Scientist: Our target is the middle component of a three-component ABC system from Serratia, possibly just one domain.

Target: MRSNFDEIEKLINNPSLGAYLLWVFCKKYQDRQEVKKGVPPAYLFCILTLLFDEDIRKTIASTQVAKGLRFSLAKLEKSKSNKTDILFSISKKIKLNKERSFESILVGLYYGILILNKDTGYIFSIASDKLNIFNHPQEMNEIIISAEKLGCWFSNHDALEIQEILRIKF

Starting 64-residue minibinder: MESLIEEILLAMLKGLEDLAESNDKEAKELAKNPIIDLIKFAKKYGIKSEKFFKKANEILEIAK

The predicted pose of the binder on its target:
Amino acid sequence: MRSNFDEIEKLINNPSLGAYLLWVFCKKYQDRQEVKKGVPPAYLFCILTLLFDEDIRKTIASTQVAKGLRFSLAKLEKSKSNKTDILFSISKKIKLNKERSFESILVGLYYGILILNKDTGYIFSIASDKLNIFNHPQEMNEIIISAEKLGCWFSNHDALEIQEILRIKF
Amino acid sequence: MESLIEEILLAMLKGLEDLAESNDKEAKELAKNPIIDLIKFAKKYGIKSEKFFKKANEILEIAK
Repeated sequence: MRSNFDEIEKLINNPSLGAYLLWVFCKKYQDRQEVKKGVPPAYLFCILTLLFDEDIRKTIASTQVAKGLRFSLAKLEKSKSNKTDILFSISKKIKLNKERSFESILVGLYYGILILNKDTGYIFSIASDKLNIFNHPQEMNEIIISAEKLGCWFSNHDALEIQEILRIKF
Repeated sequence: MESLIEEILLAMLKGLEDLAESNDKEAKELAKNPIIDLIKFAKKYGIKSEKFFKKANEILEIAK
């Protein structure tokens, strides 16, 4: 399977794909909120990096949603036993990808699939069956399922916990 | 359009102001890097708003 994820990595330079994936994340995050405050923007700067890394994405996709973010990342660390800096590598990639993440946020806002609250800075997805998630290519199933799981898992944590789990600073 | 991006940055900055003004040291720390990132984005997109840069720097100092 040497090239399937190379095609997905080429797509990470597509801000429209990024905007769609952020929409998926936000939708699942919001579904878990009793009060629909939306998503802190800082979270959105982490998501695409996690989704576009093959090892992280596959680990998330193979982790039951009930297990949670900590379990999934611990599983990733064990599977990479000779790579003591796997979470440090994630932190560096998140930092390097902040501009690309912002571009995807801007595209989502421009197309109107994401809405920004002017008073809080929080971001909402607009529920839309028109985005045709049922028509996406087969190779996108893994990344979309992973985006959905991240939305559910991030909704269970506050920002300090997310920083601790991912070993990042926003 | 520059005015749209400026509005987005000001809205995100508004959310960070509440965090930066917290009495909780850890909450204040959560605001610092995001504010720095918004300043970088403003410069990248050619935003020349004195309103934005003055407010962003004030909030960043409060977060220290």

What is the site like?

Colleague: Target helices and strands present a hydrophobic surface including Pro41, Phe45, Phe102, Leu106 and Leu116. The site also holds charged Lys98 and Glu99, plus Leu160 and the terminal Phe170. All structures and binding outcomes here are computed predictions, not measurements.

Scientist: We compare each candidate with the parent, the best design so far. What do the binder swaps p.Lys14Arg/p.Leu30Phe/p.Phe41His do?

Colleague: Predicted affinity falls sharply, and no reliable pose emerges. The binder's Phe41 normally meets target Phe45 and Phe102, which polar histidine may suit poorly, though the other swaps could contribute.

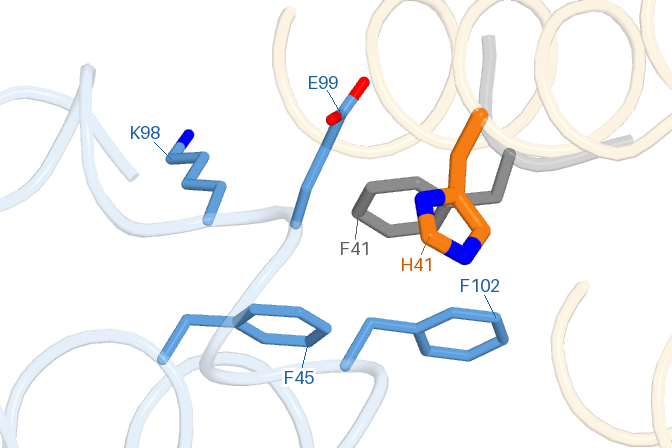
Close-up of p.Phe41His on the parent's pose near target Phe45 and Phe102, with old side chains gray, new ones orange and target residues blue. These views use one predicted model apiece and draw its polar contacts as dashes; the text counts only contacts that most of the models share.

Scientist: And p.Ile8Lys/p.Glu26Gln/p.Asp37Ala?

Colleague: They are predicted to be very damaging, leaving placement uncertain. Lysine would bring charge against target Leu106, Leu109 and Leu116, while alanine cannot keep the salt bridge to target Lys98.

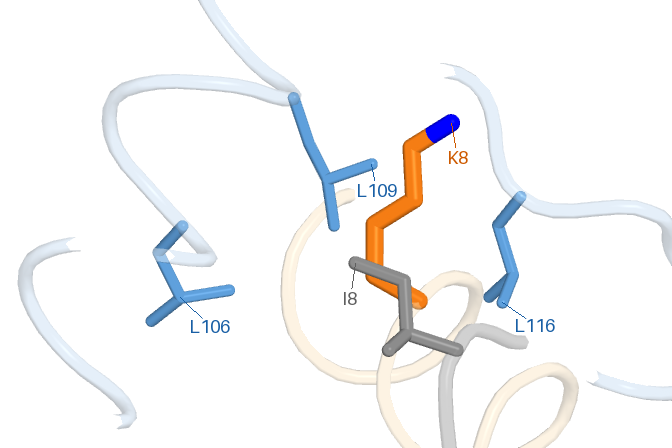
Position of p.Ile8Lys beside target Leu106, Leu109 and Leu116.

Scientist: What about p.Met12Phe/p.Gly15Ser/p.Phe41Tyr?

Colleague: Predicted affinity rises, making this the parent. In binder helix 1, Phe12 keeps methionine's contacts with target Pro41, Phe102 and Leu116 and adds Phe45, Ile105 and Ile123, plausibly filling the pocket better. Where glycine only grazes the target, Ser15 meets Pro41, Gly121 and Tyr122, and its backbone hydrogen-bonds to Thr120's. In helix 2, Tyr41 keeps most of phenylalanine's contacts. No single swap can be credited.

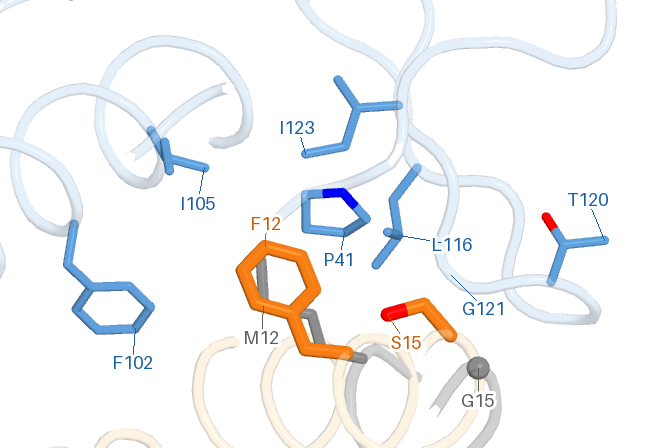
View of p.Met12Phe/p.Gly15Ser with target Pro41, Phe102, Ile105, Thr120 and Ile123.

Scientist: How does p.Lys14Met/p.Leu30Val/p.Asp37Glu fare?

Colleague: Predicted affinity drops steeply, with no dependable pose. Shorter valine may not span the binder's Leu30 contacts with target Ala159, Leu160, Gln163 and Phe170, and methionine removes a positive charge beside target Asp119.

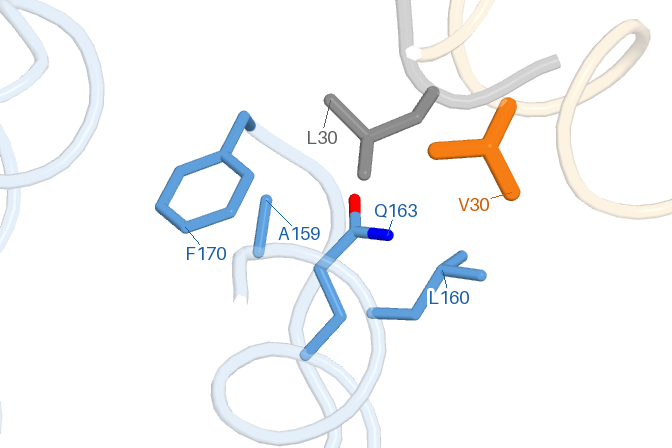
Position of p.Leu30Val among target Ala159, Leu160, Gln163 and Phe170.

Scientist: Consider p.Phe12Tyr/p.Ser15Leu/p.Ile62Lys.

Colleague: That set is predicted to be severely damaging, and the pose becomes uncertain. Tyrosine may push a hydroxyl into the hydrophobic pocket, and leucine may crowd serine's spot. The binder's Ile62, in helix 3, has no steady target contact to lose.

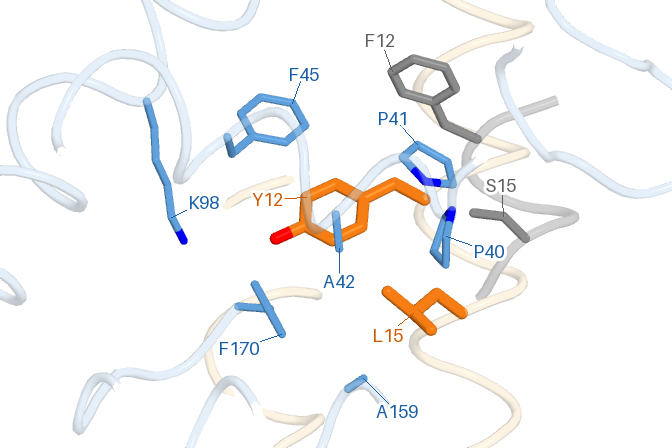
View of p.Phe12Tyr/p.Ser15Leu with target Pro40, Pro41, Ala42 and Phe45.

Scientist: What happens with p.Ile8Thr/p.Leu19Pro/p.Glu26Asp?

Colleague: The combination is predicted to be advantageous and becomes the parent. The binder's smaller Thr8 keeps target Leu109 and trades Leu116 for Phe102 and Leu106. Binder Leu4 and Glu7 gain target Leu109 and Leu116 respectively, suggesting helix 1 settles differently, although binder Lys44 and Tyr45 lose target Glu103 and Leu106. Binder Asp26 stays against target Leu160, and position 19 has no steady contact either way, so contacts only partly explain the gain.

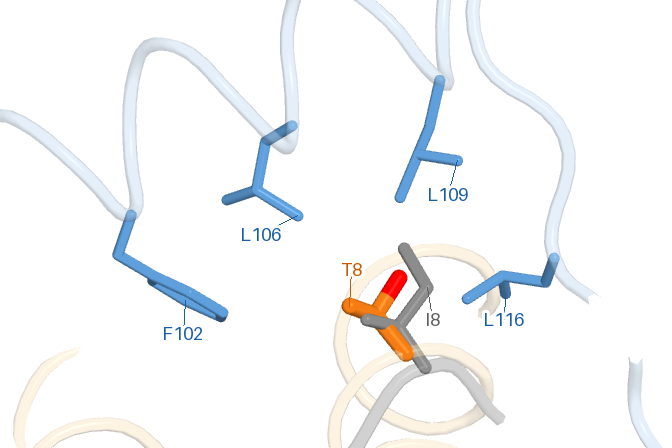
Close-up of p.Ile8Thr with target Phe102, Leu106, Leu109 and Leu116.

Scientist: And p.Leu4Met/p.Phe12Ile/p.Pro34Ser?

Colleague: Predicted affinity falls a long way. The binder's Ile12 reaches only target Pro41 and Phe45, apparently underfilling the pocket. Binder Ser34 hardly meets target Phe170, where proline rests, and neighbouring Asn33 loses its hydrogen bond there. Met4 adds target Leu106 without rescuing the design.

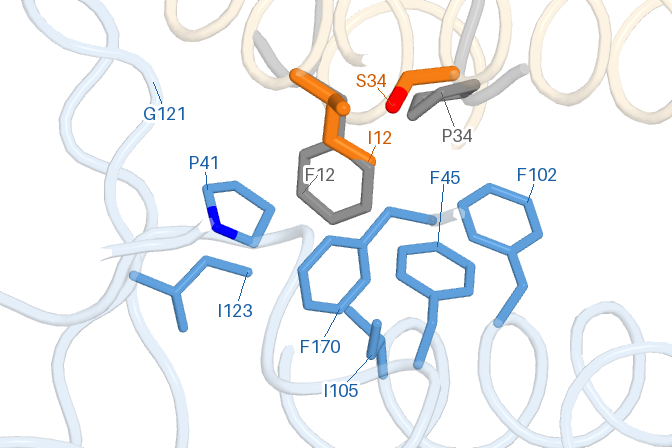
View of p.Phe12Ile/p.Pro34Ser with target Pro41, Phe45, Phe102 and Phe170.

Scientist: How about p.Ile5Met/p.Glu7Gln/p.Lys44Arg?

Colleague: Predicted affinity falls. The binder's Met5 keeps target Phe102 and Leu106, and Arg44 keeps the salt bridge to target Glu99. Gln7 exchanges packing on target Leu116 for a hydrogen bond to Lys118, while binder Met1 leaves target Tyr110. The lost packing may outweigh the new bond.

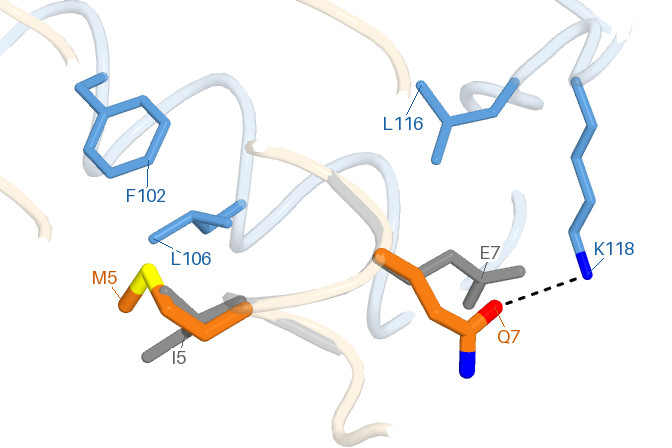
Close-up of p.Ile5Met/p.Glu7Gln with target Phe102, Leu106, Leu116 and Lys118.

Scientist: What comes of p.Lys14Tyr/p.Leu30Gln/p.Tyr45Asp?

Colleague: A large fall in predicted affinity, without a trustworthy pose. Glutamine brings polarity beside target Leu160 and Phe170, and aspartate replaces a ring against target Phe102 with a charge. Both plausibly weaken hydrophobic packing.

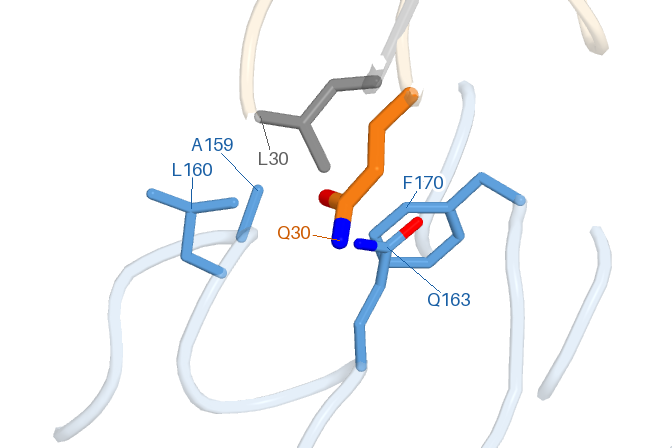
Overlay of p.Leu30Gln on the parent's pose near target Leu160 and Phe170.

Scientist: Take p.Phe12Leu/p.Ser15Thr/p.Tyr41Trp.

Colleague: These are predicted to be highly damaging. The binder's Leu12 retains only target Pro41 and Phe102, and Thr15 lacks the backbone bond to target Thr120. Trp41 adds target Lys98, which seems not to compensate for a looser helix 1.

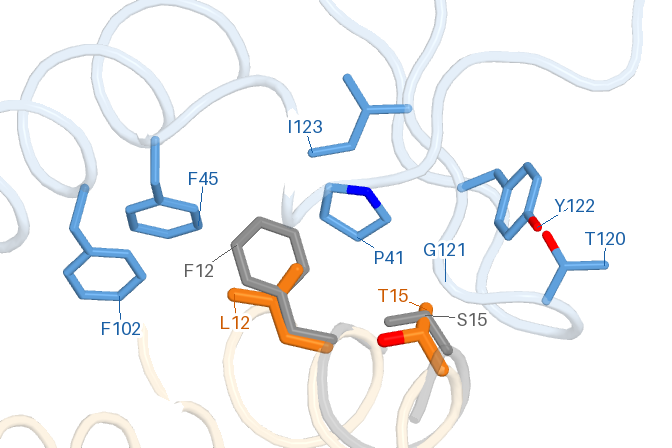
View of p.Phe12Leu/p.Ser15Thr with target Pro41, Phe45, Phe102 and Thr120.

Scientist: And p.Ile5Leu/p.Asp26Asn/p.Pro34Val?

Colleague: Predicted affinity plunges. Yet the three positions keep their target partners: Phe102 and Leu106, Leu160, and Phe170, respectively. The binder's Asn33 loses its hydrogen bond to target Phe170, perhaps because proline sets the local geometry, but contacts hardly explain so large a fall.

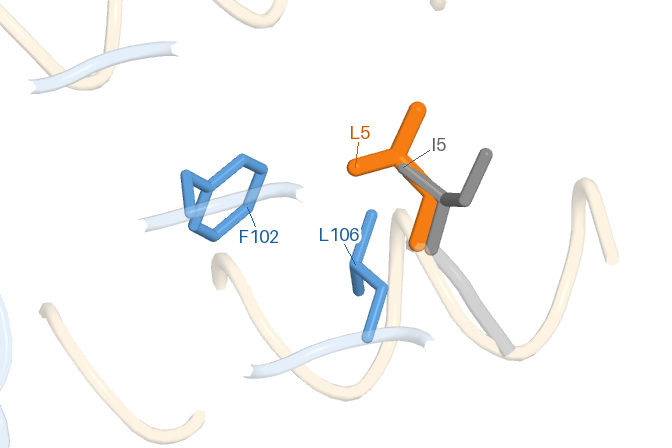
Close-up of p.Ile5Leu with target Phe102 and Leu106.

Scientist: What does p.Glu7Lys/p.Thr8Phe/p.Leu9Asp do along helix 1?

Colleague: It is predicted to be very damaging, with no convincing pose. Aspartate puts charge where leucine meets target Phe102, phenylalanine may overfill threonine's space, and lysine could repel target Lys118.

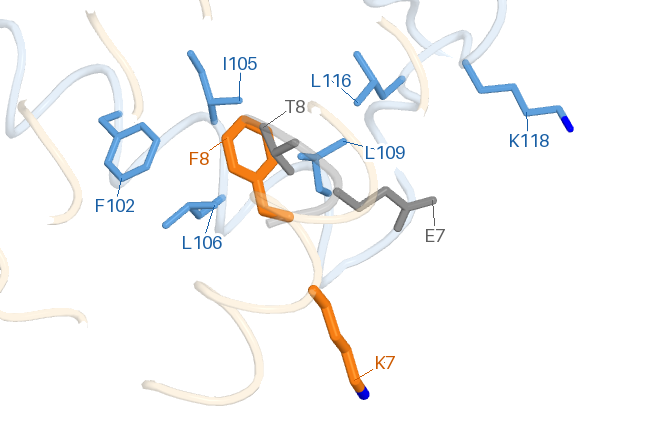
View of p.Glu7Lys/p.Thr8Phe with target Phe102, Leu106, Leu116 and Lys118.

Scientist: How does p.Phe12Ile/p.Leu30Thr/p.Asp37Ser compare?

Colleague: Predicted affinity is far lower. The binder's Ile12 again misses target Ile105, Leu116 and Ile123. Thr30 loses target Ala159 and Phe170, and Ser37 gives up the salt bridge to target Lys98, so both helices appear to loosen.

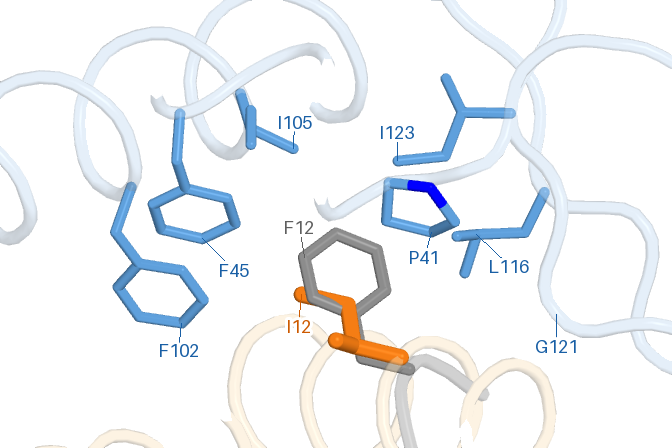
Close-up of p.Phe12Ile with target Phe45, Phe102, Ile105, Leu116 and Ile123.

Scientist: What about p.Thr8Val/p.Ser15Leu/p.Tyr41Leu?

Colleague: Here predicted affinity falls heavily. The binder's Leu15 still touches target Thr120 but loses the backbone bond, and Val8 trades target Leu106 for Leu116. Leu41 keeps tyrosine's partners. Binder Leu4, Glu7 and Phe12 all shed contacts, suggesting helix 1 is displaced.

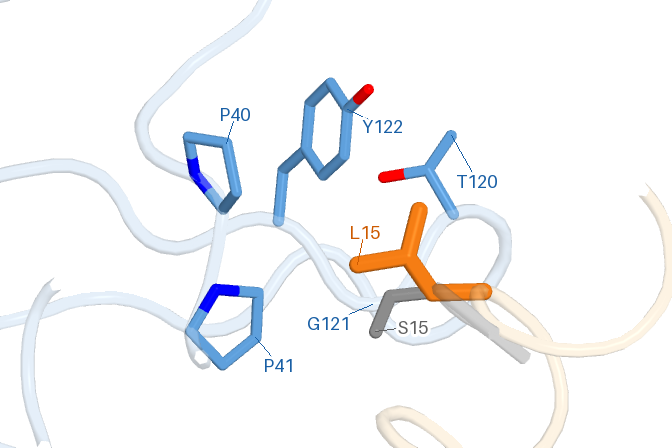
Position of p.Ser15Leu beside target Pro41, Thr120, Gly121 and Tyr122.

Scientist: And p.Ile5Tyr/p.Ala11Met/p.Ser15Tyr?

Colleague: The trio is predicted to be strongly damaging, and its placement is unresolved. Each swap enlarges a helix 1 side chain facing the target, so crowding near target Phe102, Leu116 or Gly121 is plausible.

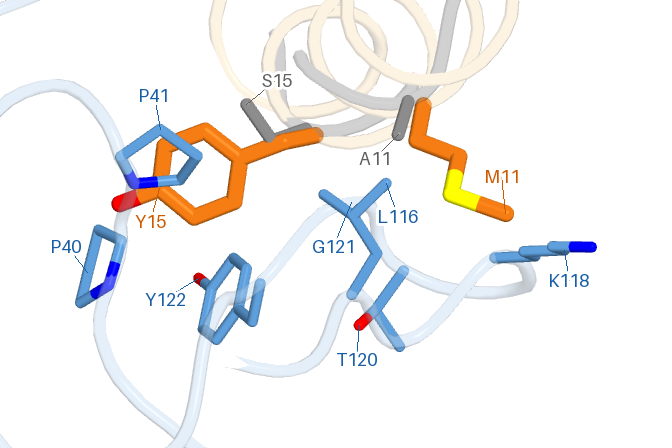
Overlay of p.Ala11Met/p.Ser15Tyr on the parent's pose near target Pro41, Leu116 and Gly121.

Scientist: Consider p.Leu9Gly/p.Asn33His/p.Tyr41Met.

Colleague: Predicted affinity declines steeply. Binder positions 9 and 12 both lose target Phe102, and glycine may also destabilize the helix. His33 meets target Lys169 instead of bonding to Phe170, while Met41 exchanges target Glu99 for Lys98.

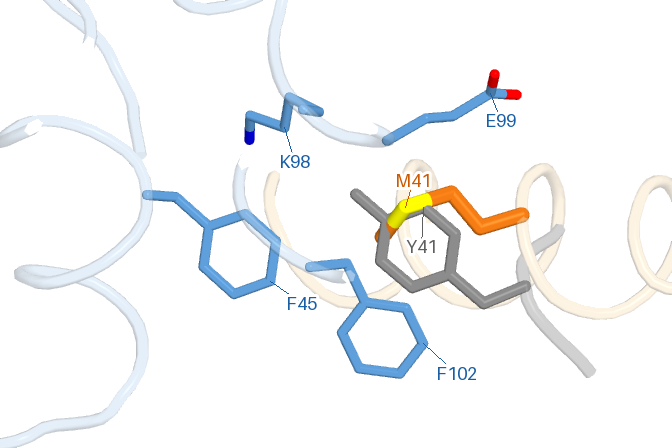
Close-up of p.Tyr41Met with target Phe45, Lys98, Glu99 and Phe102.

Scientist: What of p.Asn33His/p.Asp37Ser/p.Lys44Glu in helix 2?

Colleague: They are predicted to be very damaging. This time the binder's His33 keeps the bond to target Phe170, but both salt bridges go. Ser37 only hydrogen-bonds to target Lys98, and Glu44 leaves target Glu99, probably repelled. Binder Phe12 also loses target Ile105 and Ile123.

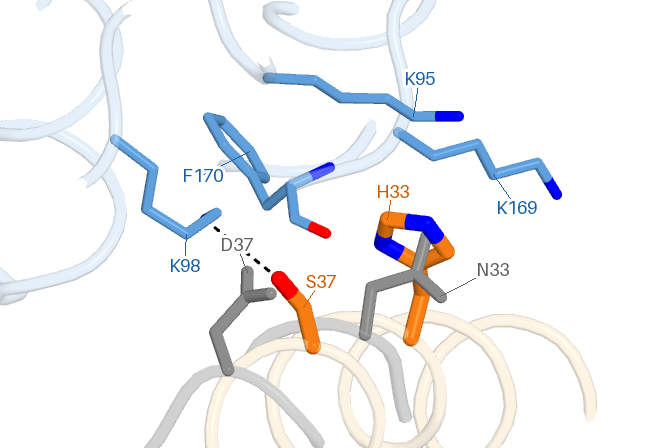
View of p.Asn33His/p.Asp37Ser with target Lys98, Lys169 and Phe170.

Scientist: And p.Phe12Val/p.Ser15His/p.Asn33Tyr?

Colleague: Predicted affinity drops greatly, and no credible pose remains. Valine probably underfills the pocket by target Phe45 and Phe102, while the larger rings may fit poorly beside target Gly121 and Phe170.

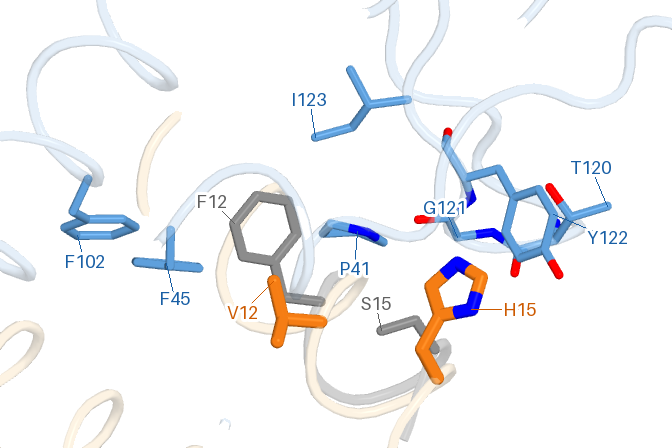
Close-up of p.Phe12Val/p.Ser15His with target Phe45, Phe102, Thr120 and Gly121.

Scientist: How does p.Glu7Gln/p.Lys14Leu/p.Glu29Val fare?

Colleague: Its predicted affinity is much lower. The binder's Gln7 only brushes target Leu116, and Leu14 merely skims target Asp119 and Thr120, a polar loop that may prefer lysine. Val29 loses a faint contact with target Lys169, and binder Asn33's hydrogen bond disappears.

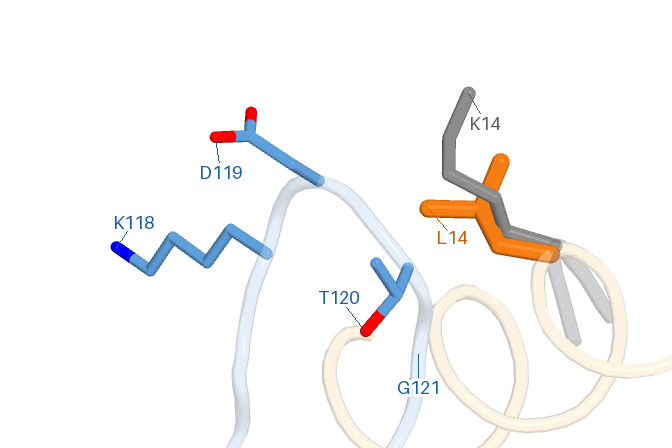
Position of p.Lys14Leu beside target Lys118, Asp119, Thr120 and Gly121.

Scientist: Which design is best overall?

Colleague: The parent carrying p.Ile8Thr/p.Met12Phe/p.Gly15Ser/p.Leu19Pro/p.Glu26Asp/p.Phe41Tyr. Its predicted affinity is far above the start's, and its interface is confidently modelled.

Final design: MESLIEETLLAFLKSLEDPAESNDKDAKELAKNPIIDLIKYAKKYGIKSEKFFKKANEILEIAK

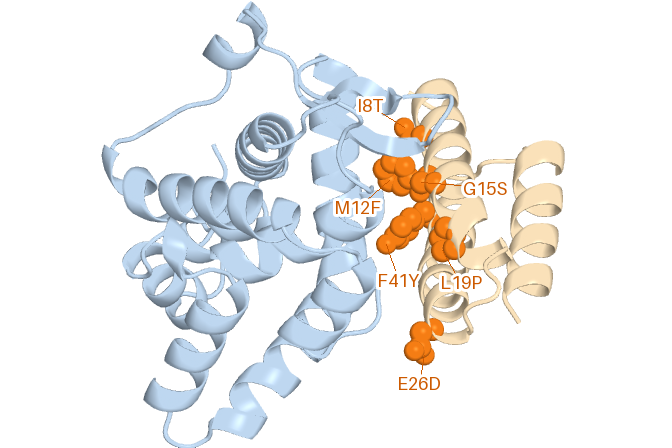
The whole final complex, with the target pale blue, the binder pale orange and side chains differing from the start as orange spheres.

Scientist: So what does this target want from a binder?

Colleague: Swaps come in groups, so individual preferences are inferences. In helix 1, the predictions favor Phe12 filling the pocket around target Phe45, Phe102 and Ile105, with small Ser15 allowing a backbone bond to target Thr120. Compact Thr8 and hydrophobic Leu4, Ile5 and Leu9 cover the surface along target Phe102, Leu106 and Leu109, while Lys14 meets target Asp119.

In helix 2, they favor Leu30, Asn33 and Pro34 around target Phe170, aromatic Tyr41 and Tyr45 against target Phe102, and Asp37 and Lys44 pairing with target Lys98 and Glu99. They disfavor smaller side chains or tyrosine at binder position 12, bulk at 15, charges facing the hydrophobic surface, and giving up those salt bridges.